# Side-chain edits to a minibinder against a Campylobacter antitoxin

The target is the antitoxin component of a Campylobacter toxin-antitoxin system.

Target sequence: MFEKSSVERLKKISDKISSILNKCEDGVAQALADEDVLQPAIMMQFINIHALLKGLQESNDLQALAIFSKDEIRAINAIRNIASHEYERLNFELIEIAIKDYLPTLNQKITSALKPYRKGKSEG

Starting binder sequence: MSDIEEYRKSMAELKTLLSNFIASGGEGSLEVALKALAVLDILEKLRATEKDPDNRAETEEGFAELYALAELFVRKYRAFQQ

Backbone model:
């Protein structure tokens, strides 16, 4: 059973993942090459995802945290550091692969874990 | 487990994952990318906090090795997408 605040953080993380994927709908490499608009928008969403994950860790909700492996937590932290500092070309290419291959899988894990908590939206 | 021990284990795992990715013609790219980013995170922490001179040298060698492995990974990843 997730705490109420954990459910809200997970929903926000999923929303931000969806935002990144939408910005990349015409191509991940193309979006990351757009230094004026799409790249900074994508990087801000990674920074926001990291902050939400940090809040989840501080809440100590171990069941909600179990959605994320140790490697995933470290990867999200690494991406946030890249987003906040100067890029190297290699770091940019690792982020591209993470967007293409990892973010859809992570979003499915989060949305599946949230299914029991969607009652309010289905009344309508 | 200390940060330097975690680095050593994670780098060894990265090498194994990368070898399997290359041998398979592209399988497991997700695991390679996540592990490479995880190794980078550990190395950044070690660079900032490690005080033992031998471990600091190993950390800088680790950065150089990580970049070489990640460059190989990206090159093969793109070749396999053809």
């Amino acid at each position: 059973m997730f705490e109420k605040s954990s459910v809200e953080r997970l929903k926000k993380i999923s929303d931000k993942i969806s935002s990144i994927l939408n910005k990349c709908e015409d191509g991940v490499a193309q979006a990351l090459a757009d230094e004026d608009v799409l790249q900074p928008a994508i990087m801000m969403q990674f920074i926001n995802i990291h902050a939400l994950l940090k809040g989840l860790q501080e809440s100590n909700d171990l069941q909600a945290l179990a959605i994320f492996s140790k490697d995933e937590i470290r990867a999200i932290n690494a991406i946030r550091n890249i987003a906040s500092h100067e890029y190297e070309r290699l770091n940019f290419e690792l982020i591209e692969i993470a967007i293409k291959d990892y973010l859809p899988t992570l979003n499915q894990k989060i949305t599946s874990a949230l299914k029991p908590y969607r009652k309010g939206k289905s009344e309508g | 487990m200390s940060d330097i021990e975690e680095y050593r284990k994670s780098m060894a795992e990265l090498k194994t994952l990368l070898s399997n990715f290359i041998a398979s013609g592209g399988e497991g790219s997700l695991e390679v990318a996540l592990k490479a980013l995880a190794v980078l995170d550990i190395l950044e922490k070690l660079r900032a906090t490690e005080k033992d001179p031998d471990n600091r040298a190993e950390t800088e060698e680790g950065f150089a090795e990580l970049y070489a492995l990640a460059e190989l990974f990206v090159r093969k990843y793109r070749a396999f997408q053809q």

Every structure and binding change described here is a computed prediction, not a laboratory observation.

## Glycine in place of Leu30

Given glycine in place of the binder's Leu30, the model expects improved binding. In the starting design, this helix 2 leucine rests against the target's Asp101 and Tyr102, which glycine only grazes.

New contacts appear elsewhere: binder Glu31 meets target Tyr102, binder Ala33 meets target Ala98, and binder Glu6 meets target Lys70, although binder Ala38 leaves target Arg74. Removing the side chain may let its neighbors settle closer to the target. This design becomes the parent, the one on which further edits are made.

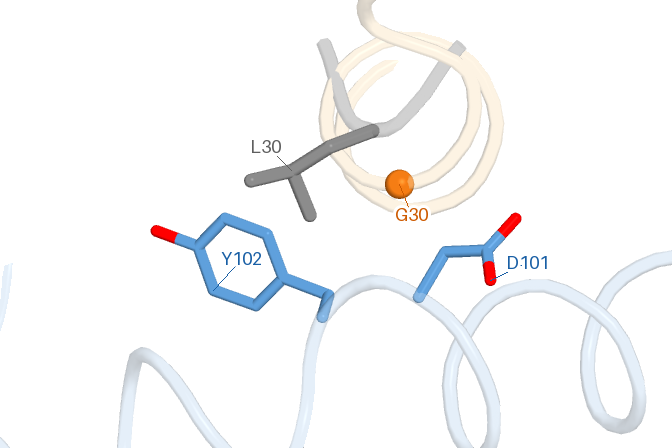
Glycine (orange) in place of binder Leu30 (gray), with target Asp101 and Tyr102 in blue. These views use one predicted model apiece and draw its polar contacts as dashes; only those that persist from model to model count as bonds in the text.

## Histidine in place of Asp41

Evaluated next is histidine in place of the binder's Asp41, which hurts predicted binding. From helix 2, the aspartate forms a salt bridge with target Arg74 and a hydrogen bond with target Asn77. Histidine still touches both residues but makes neither bond, and binder Glu6 loses its salt bridge to target Lys70.

A mostly neutral ring is probably a poor substitute for a carboxylate beside an arginine. The parent keeps Asp41.

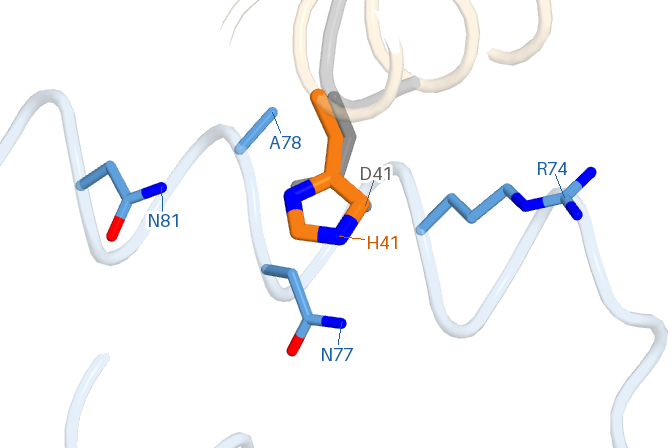
Histidine in place of binder Asp41, with target Arg74, Asn77, Ala78 and Asn81.

## Valine in place of Asp41

Let's talk about valine in place of the binder's Asp41. It is predicted to hurt binding badly. The model cannot place this binder on the target with any confidence, so there are no new contacts to compare.

Valine can supply neither the salt bridge to target Arg74 nor the side-chain hydrogen bond to target Asn77, which plausibly contributes to the loss. The edit is dropped.

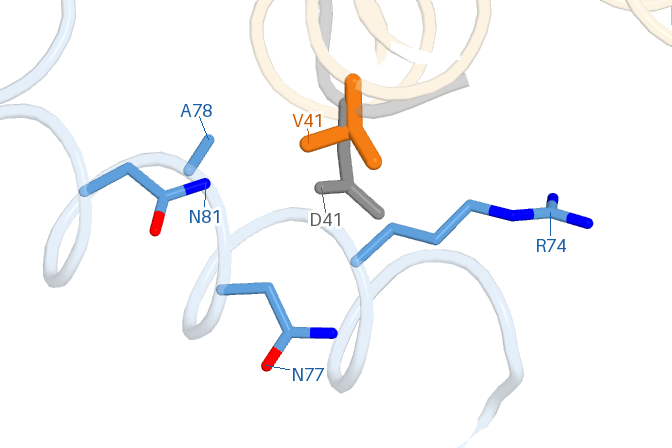
Valine in place of binder Asp41, with target Arg74, Asn77, Ala78 and Asn81.

## Alanine in place of Gly30

The modeled complex suggests that alanine in place of the binder's Gly30 loosens binding relative to the parent. Its methyl group restores contact with target Asp101 and Tyr102, while the contacts that binder Glu6, Glu31 and Ala33 gained with glycine disappear.

Both leucine and alanine trail glycine, so even a small side chain here may hold helix 2 away from its preferred seat. Gly30 stays.

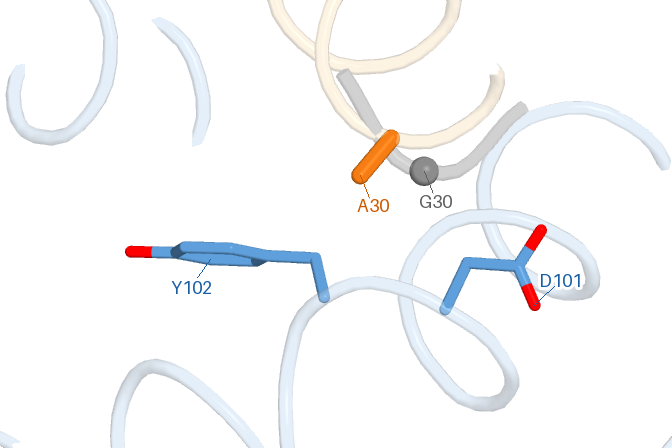
Alanine in place of binder Gly30, with target Asp101 and Tyr102.

## Isoleucine in place of Ala70

As a result of putting isoleucine in place of the binder's Ala70, predicted affinity increases sharply. This helix 3 position lies against target Leu90 and Leu94 both before and after the edit.

With the partners unchanged, the likely difference is how fully they are covered. Isoleucine offers the leucines much more nonpolar surface than alanine does, and can shield more of them from water. The new parent carries Gly30 and Ile70.

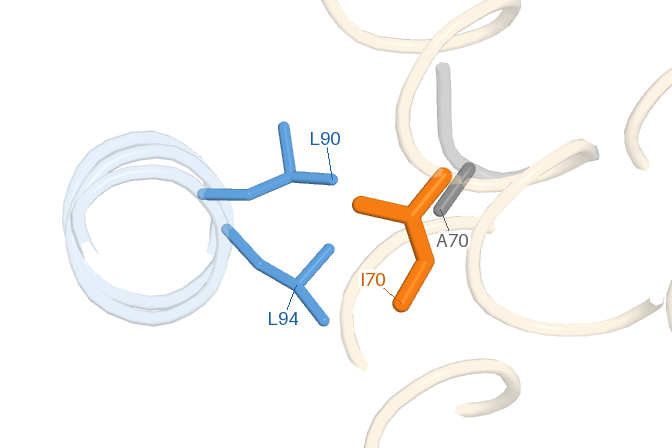
Isoleucine in place of binder Ala70, with target Leu90 and Leu94.

## Alanine in place of Gly30, alongside Ile70

Putting alanine in place of Gly30 in this new parent should, by the model's estimate, make binding much weaker. Alanine again presses against target Asp101 and Tyr102. Binder Ala38 gains contact with target Arg74, and binder Glu13 no longer sits near the like-charged target Asp71.

Those shifts look harmless and don't explain the size of the loss, though they may reflect a binder nudged out of position. The parent retains glycine.

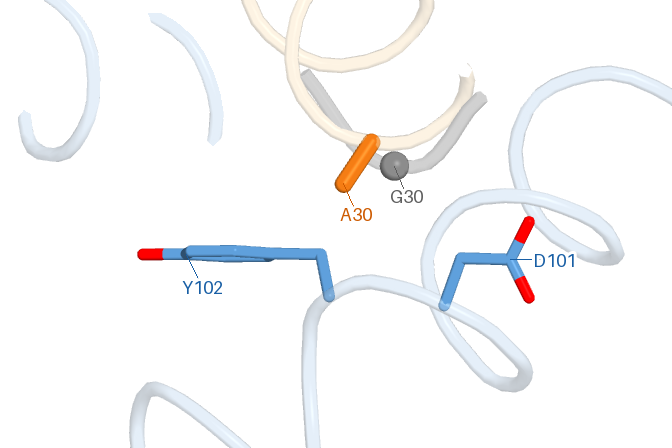
Alanine in place of binder Gly30, beside target Asp101 and Tyr102.

## Leucine in place of Asp3

Given leucine in place of the binder's Asp3, the model expects essentially unaltered binding. The position is near the start of helix 1, and either side chain only brushes target Arg74. It seems too peripheral for its charge to matter, and the edit is not carried forward.

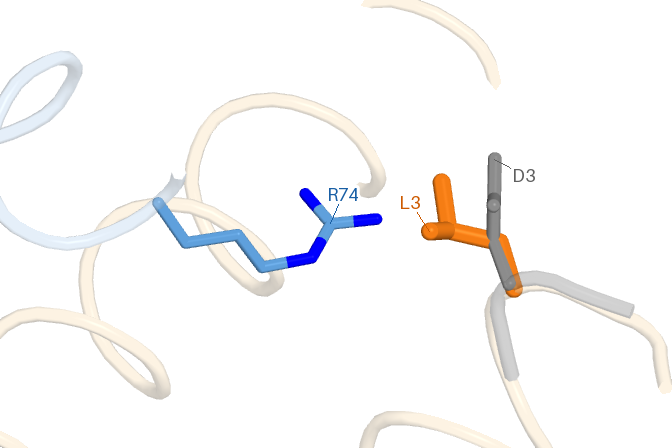
Leucine in place of binder Asp3, with target Arg74.

## Methionine in place of Phe73

When methionine in place of the binder's Phe73 is evaluated, it neither clearly helps nor hurts computed binding. The phenylalanine on helix 3 lies across target Leu94 and Ile97, whereas methionine keeps only the Ile97 contact.

Other binder residues, including Leu37 and Ile70, also cover target Leu94, which may be why a flexible hydrophobic side chain can stand in for the ring. The parent keeps Phe73.

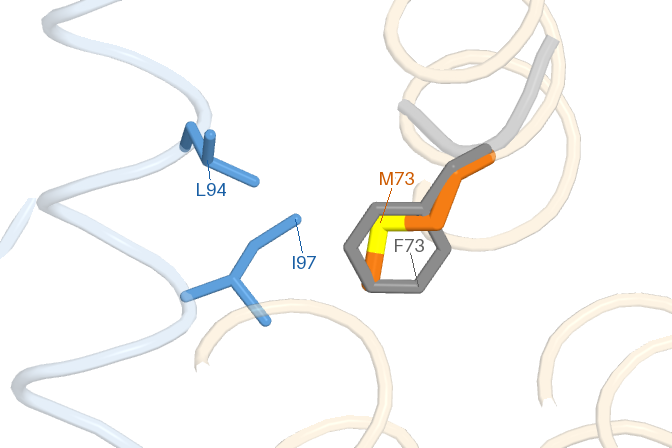
Methionine in place of binder Phe73, with target Leu94 and Ile97.

## Threonine in place of Glu44

Consider threonine in place of the binder's Glu44. It leaves predicted binding about the same. This helix 2 glutamate has no lasting contact with the target, and threonine just skims target Asn81. Little appears to be at stake at this edge of the interface, and Glu44 remains.

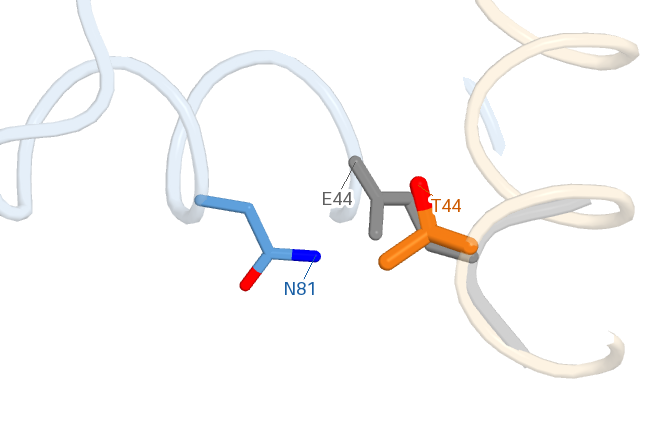
Threonine in place of binder Glu44, with target Asn81.

## Threonine in place of Val74

The modeled complex suggests that threonine in place of the binder's Val74 makes little difference to binding. Valine, on helix 3, leans against target Glu93. The similarly shaped threonine preserves that contact and adds a hydrogen bond to the glutamate.

A new hydrogen bond need not be a net gain, since both partners may give up bonds to water to form it. The parent stays with Val74.

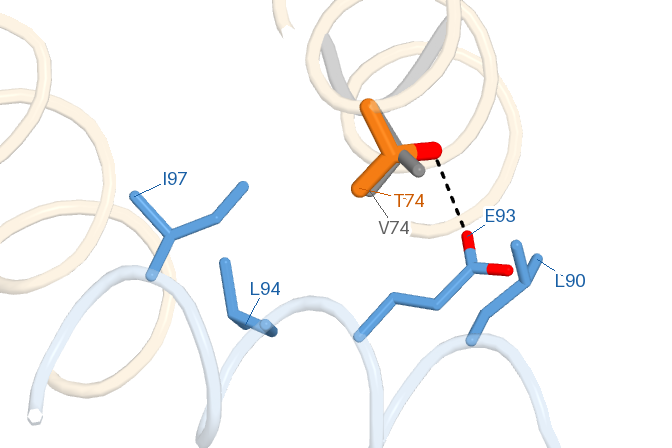
Threonine in place of binder Val74, with target Leu90, Glu93, Leu94 and Ile97.

## Arginine in place of Ala57, glutamate in place of Ala64 and arginine in place of Glu71

With arginine in place of Ala57, glutamate in place of Ala64 and arginine in place of Glu71, all on the binder's helix 3, predicted affinity increases. Positions 57 and 64 make no consistent target contact before or after. Glu71 hardly reaches target Leu90, but Arg71 lies against it, and binder Val74 now meets that leucine too.

Arginine's long hydrocarbon stem could cover the leucine while leaving its charged tip in water. Still, the edits arrive together, so none can take the credit alone. All three enter the parent.

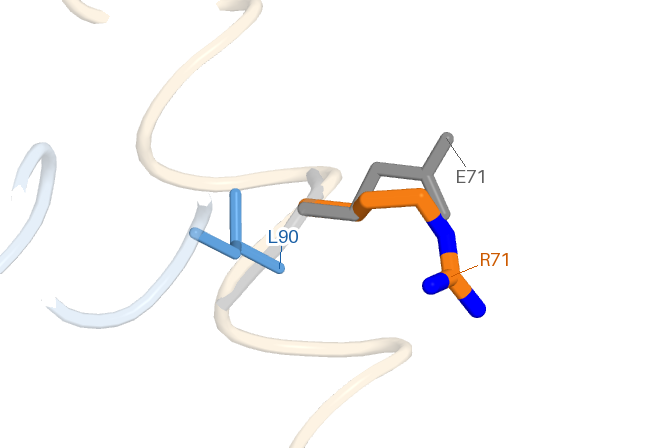
Arginine in place of binder Glu71, with target Leu90.

## Asparagine in place of Glu31

Putting asparagine in place of the binder's Glu31 should leave binding much as it is, according to the model. In the current parent, this helix 2 residue has only a glancing contact with target Tyr102, and so does asparagine. The negative charge seems to contribute little here, and the edit is not kept.

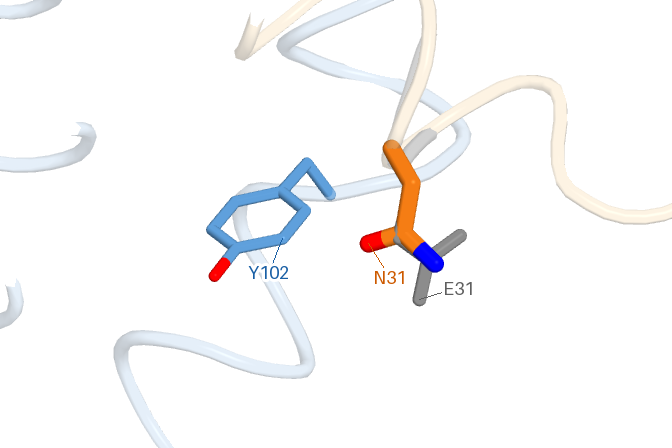
Asparagine in place of binder Glu31, with target Tyr102.

## Lysine in place of Ile42

Given lysine in place of the binder's Ile42, the model expects diminished binding. The isoleucine on helix 2 sits against target Arg74. Lysine does too, but it brings a positive charge close to the arginine's own, and binder Glu6 loses its salt bridge with target Lys70.

Repulsion in this basic patch of the target is a likely cause. The parent keeps Ile42.

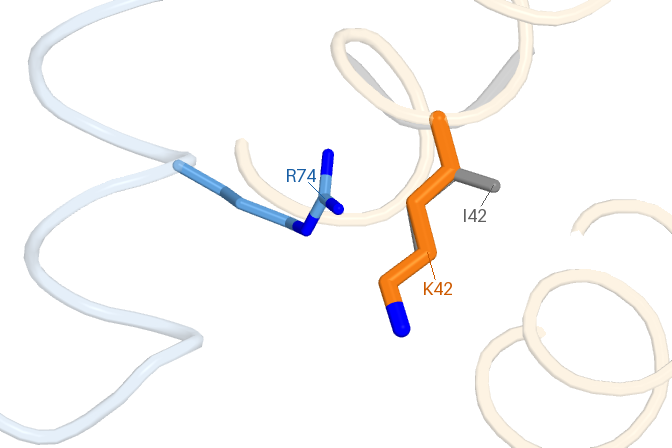
Lysine in place of binder Ile42, with target Arg74.

## Valine in place of Arg71

Binding is also evaluated for valine in place of the binder's Arg71, and the predicted loss is large. Valine still touches target Leu90, but the contacts around that leucine rearrange, with binder Tyr67 arriving and binder Val74 leaving.

A nonpolar contact alone is apparently not enough. Arginine's reach, its charge near an acidic stretch of the target, or its greater preference for helices could each matter, and the contacts don't settle which. Arg71 stays.

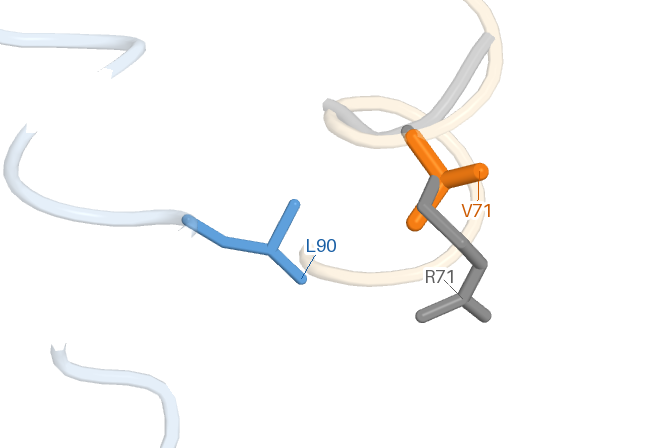
Valine in place of binder Arg71, with target Leu90.

## Tryptophan in place of Leu34

Let's turn to tryptophan in place of the binder's Leu34. It hurts modeled binding. From helix 2, leucine nestles among target Asp71, Glu72, Ala75 and Tyr102. Tryptophan gives up Asp71, keeps the others, and extends to target Ile76, Ile79, Ala98, Leu103 and Leu106.

Touching more of the target does not guarantee a better fit. The bulky ring may crowd the space between the target's helices, though the contacts alone don't establish that. Leu34 is retained.

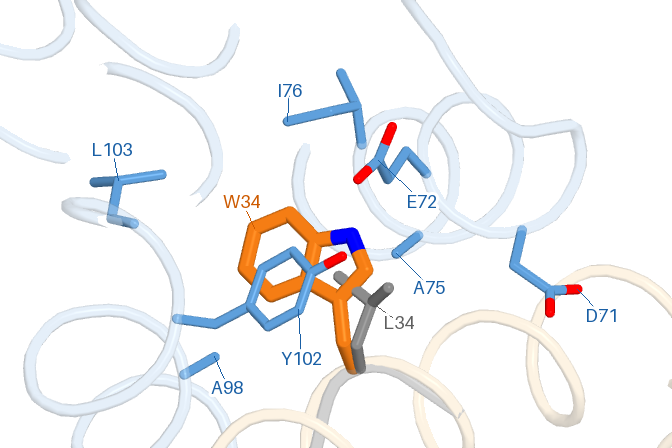
Tryptophan in place of binder Leu34, with target Asp71, Glu72, Ala75, Ile76, Ala98, Tyr102 and Leu103.

## Isoleucine in place of Asp41

The modeled complex suggests that isoleucine in place of the binder's Asp41 greatly loosens binding compared with the parent. Isoleucine touches target Arg74, Asn77 and Ala78, but the aspartate's salt bridge to Arg74 is gone. Binder Glu6 also loses its bridge to target Lys70, and binder Val74 parts from target Leu90.

Histidine, valine and isoleucine all remove the negative charge and all fare worse, which points to the salt bridge as the important feature. The edit is dropped.

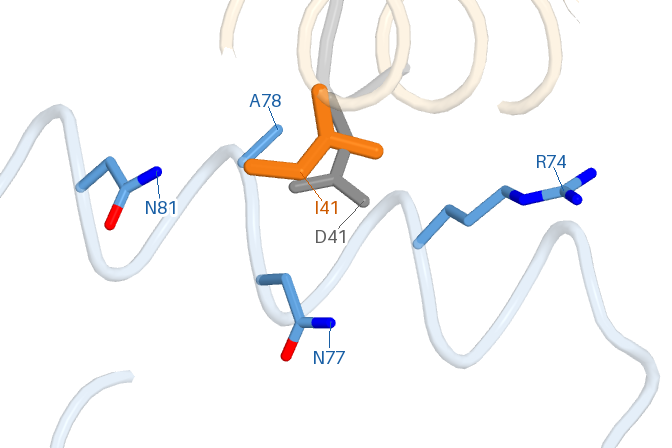
Isoleucine in place of binder Asp41, with target Arg74, Asn77, Ala78 and Asn81.

## What this target wants from a binder

The best design of the series carries Gly30, Arg57, Glu64, Ile70 and Arg71. It is predicted to bind far better than the starting design, and its interface is modeled with confidence.

Final binder sequence: MSDIEEYRKSMAELKTLLSNFIASGGEGSGEVALKALAVLDILEKLRATEKDPDNRRETEEGFEELYALIRLFVRKYRAFQQ

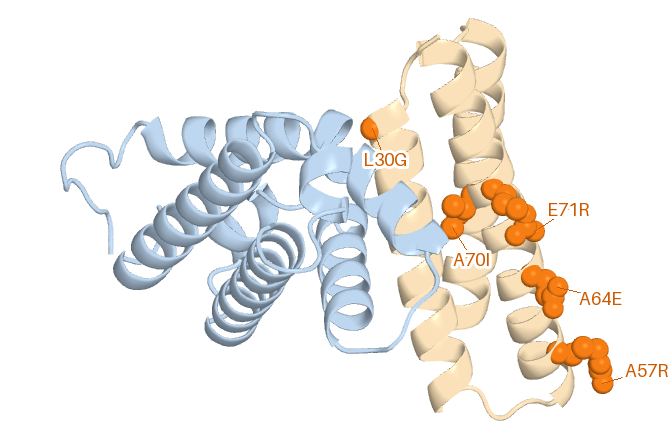
The whole final complex, with the target in pale blue, the binder in pale orange and the side chains that differ from the start as orange spheres.

The predictions favor a binder whose helices 2 and 3 cover the target's hydrophobic Leu90, Leu94 and Ile97. Binder position 70 does much better with isoleucine than alanine, and position 71 with arginine than valine. Position 73 accepts phenylalanine or methionine, and position 74 valine or threonine. Binder Ala33, Ala36 and Leu37 fill out the nonpolar face, while Tyr77 and Arg78 bond with acidic target residues, though no edit tests these five.

Around target Arg74, the predictions favor a negatively charged aspartate at binder position 41 and an uncharged isoleucine at 42. Beside target Tyr102, they favor restraint in size, with glycine at binder position 30 and leucine at 34. The peripheral binder positions 3, 31 and 44 are indifferent to the edits tried.

The changes to avoid, according to the predictions, are adding a side chain at binder position 30, enlarging 34 to tryptophan, removing the negative charge at 41, introducing a positive charge at 42 and shortening 71 to valine.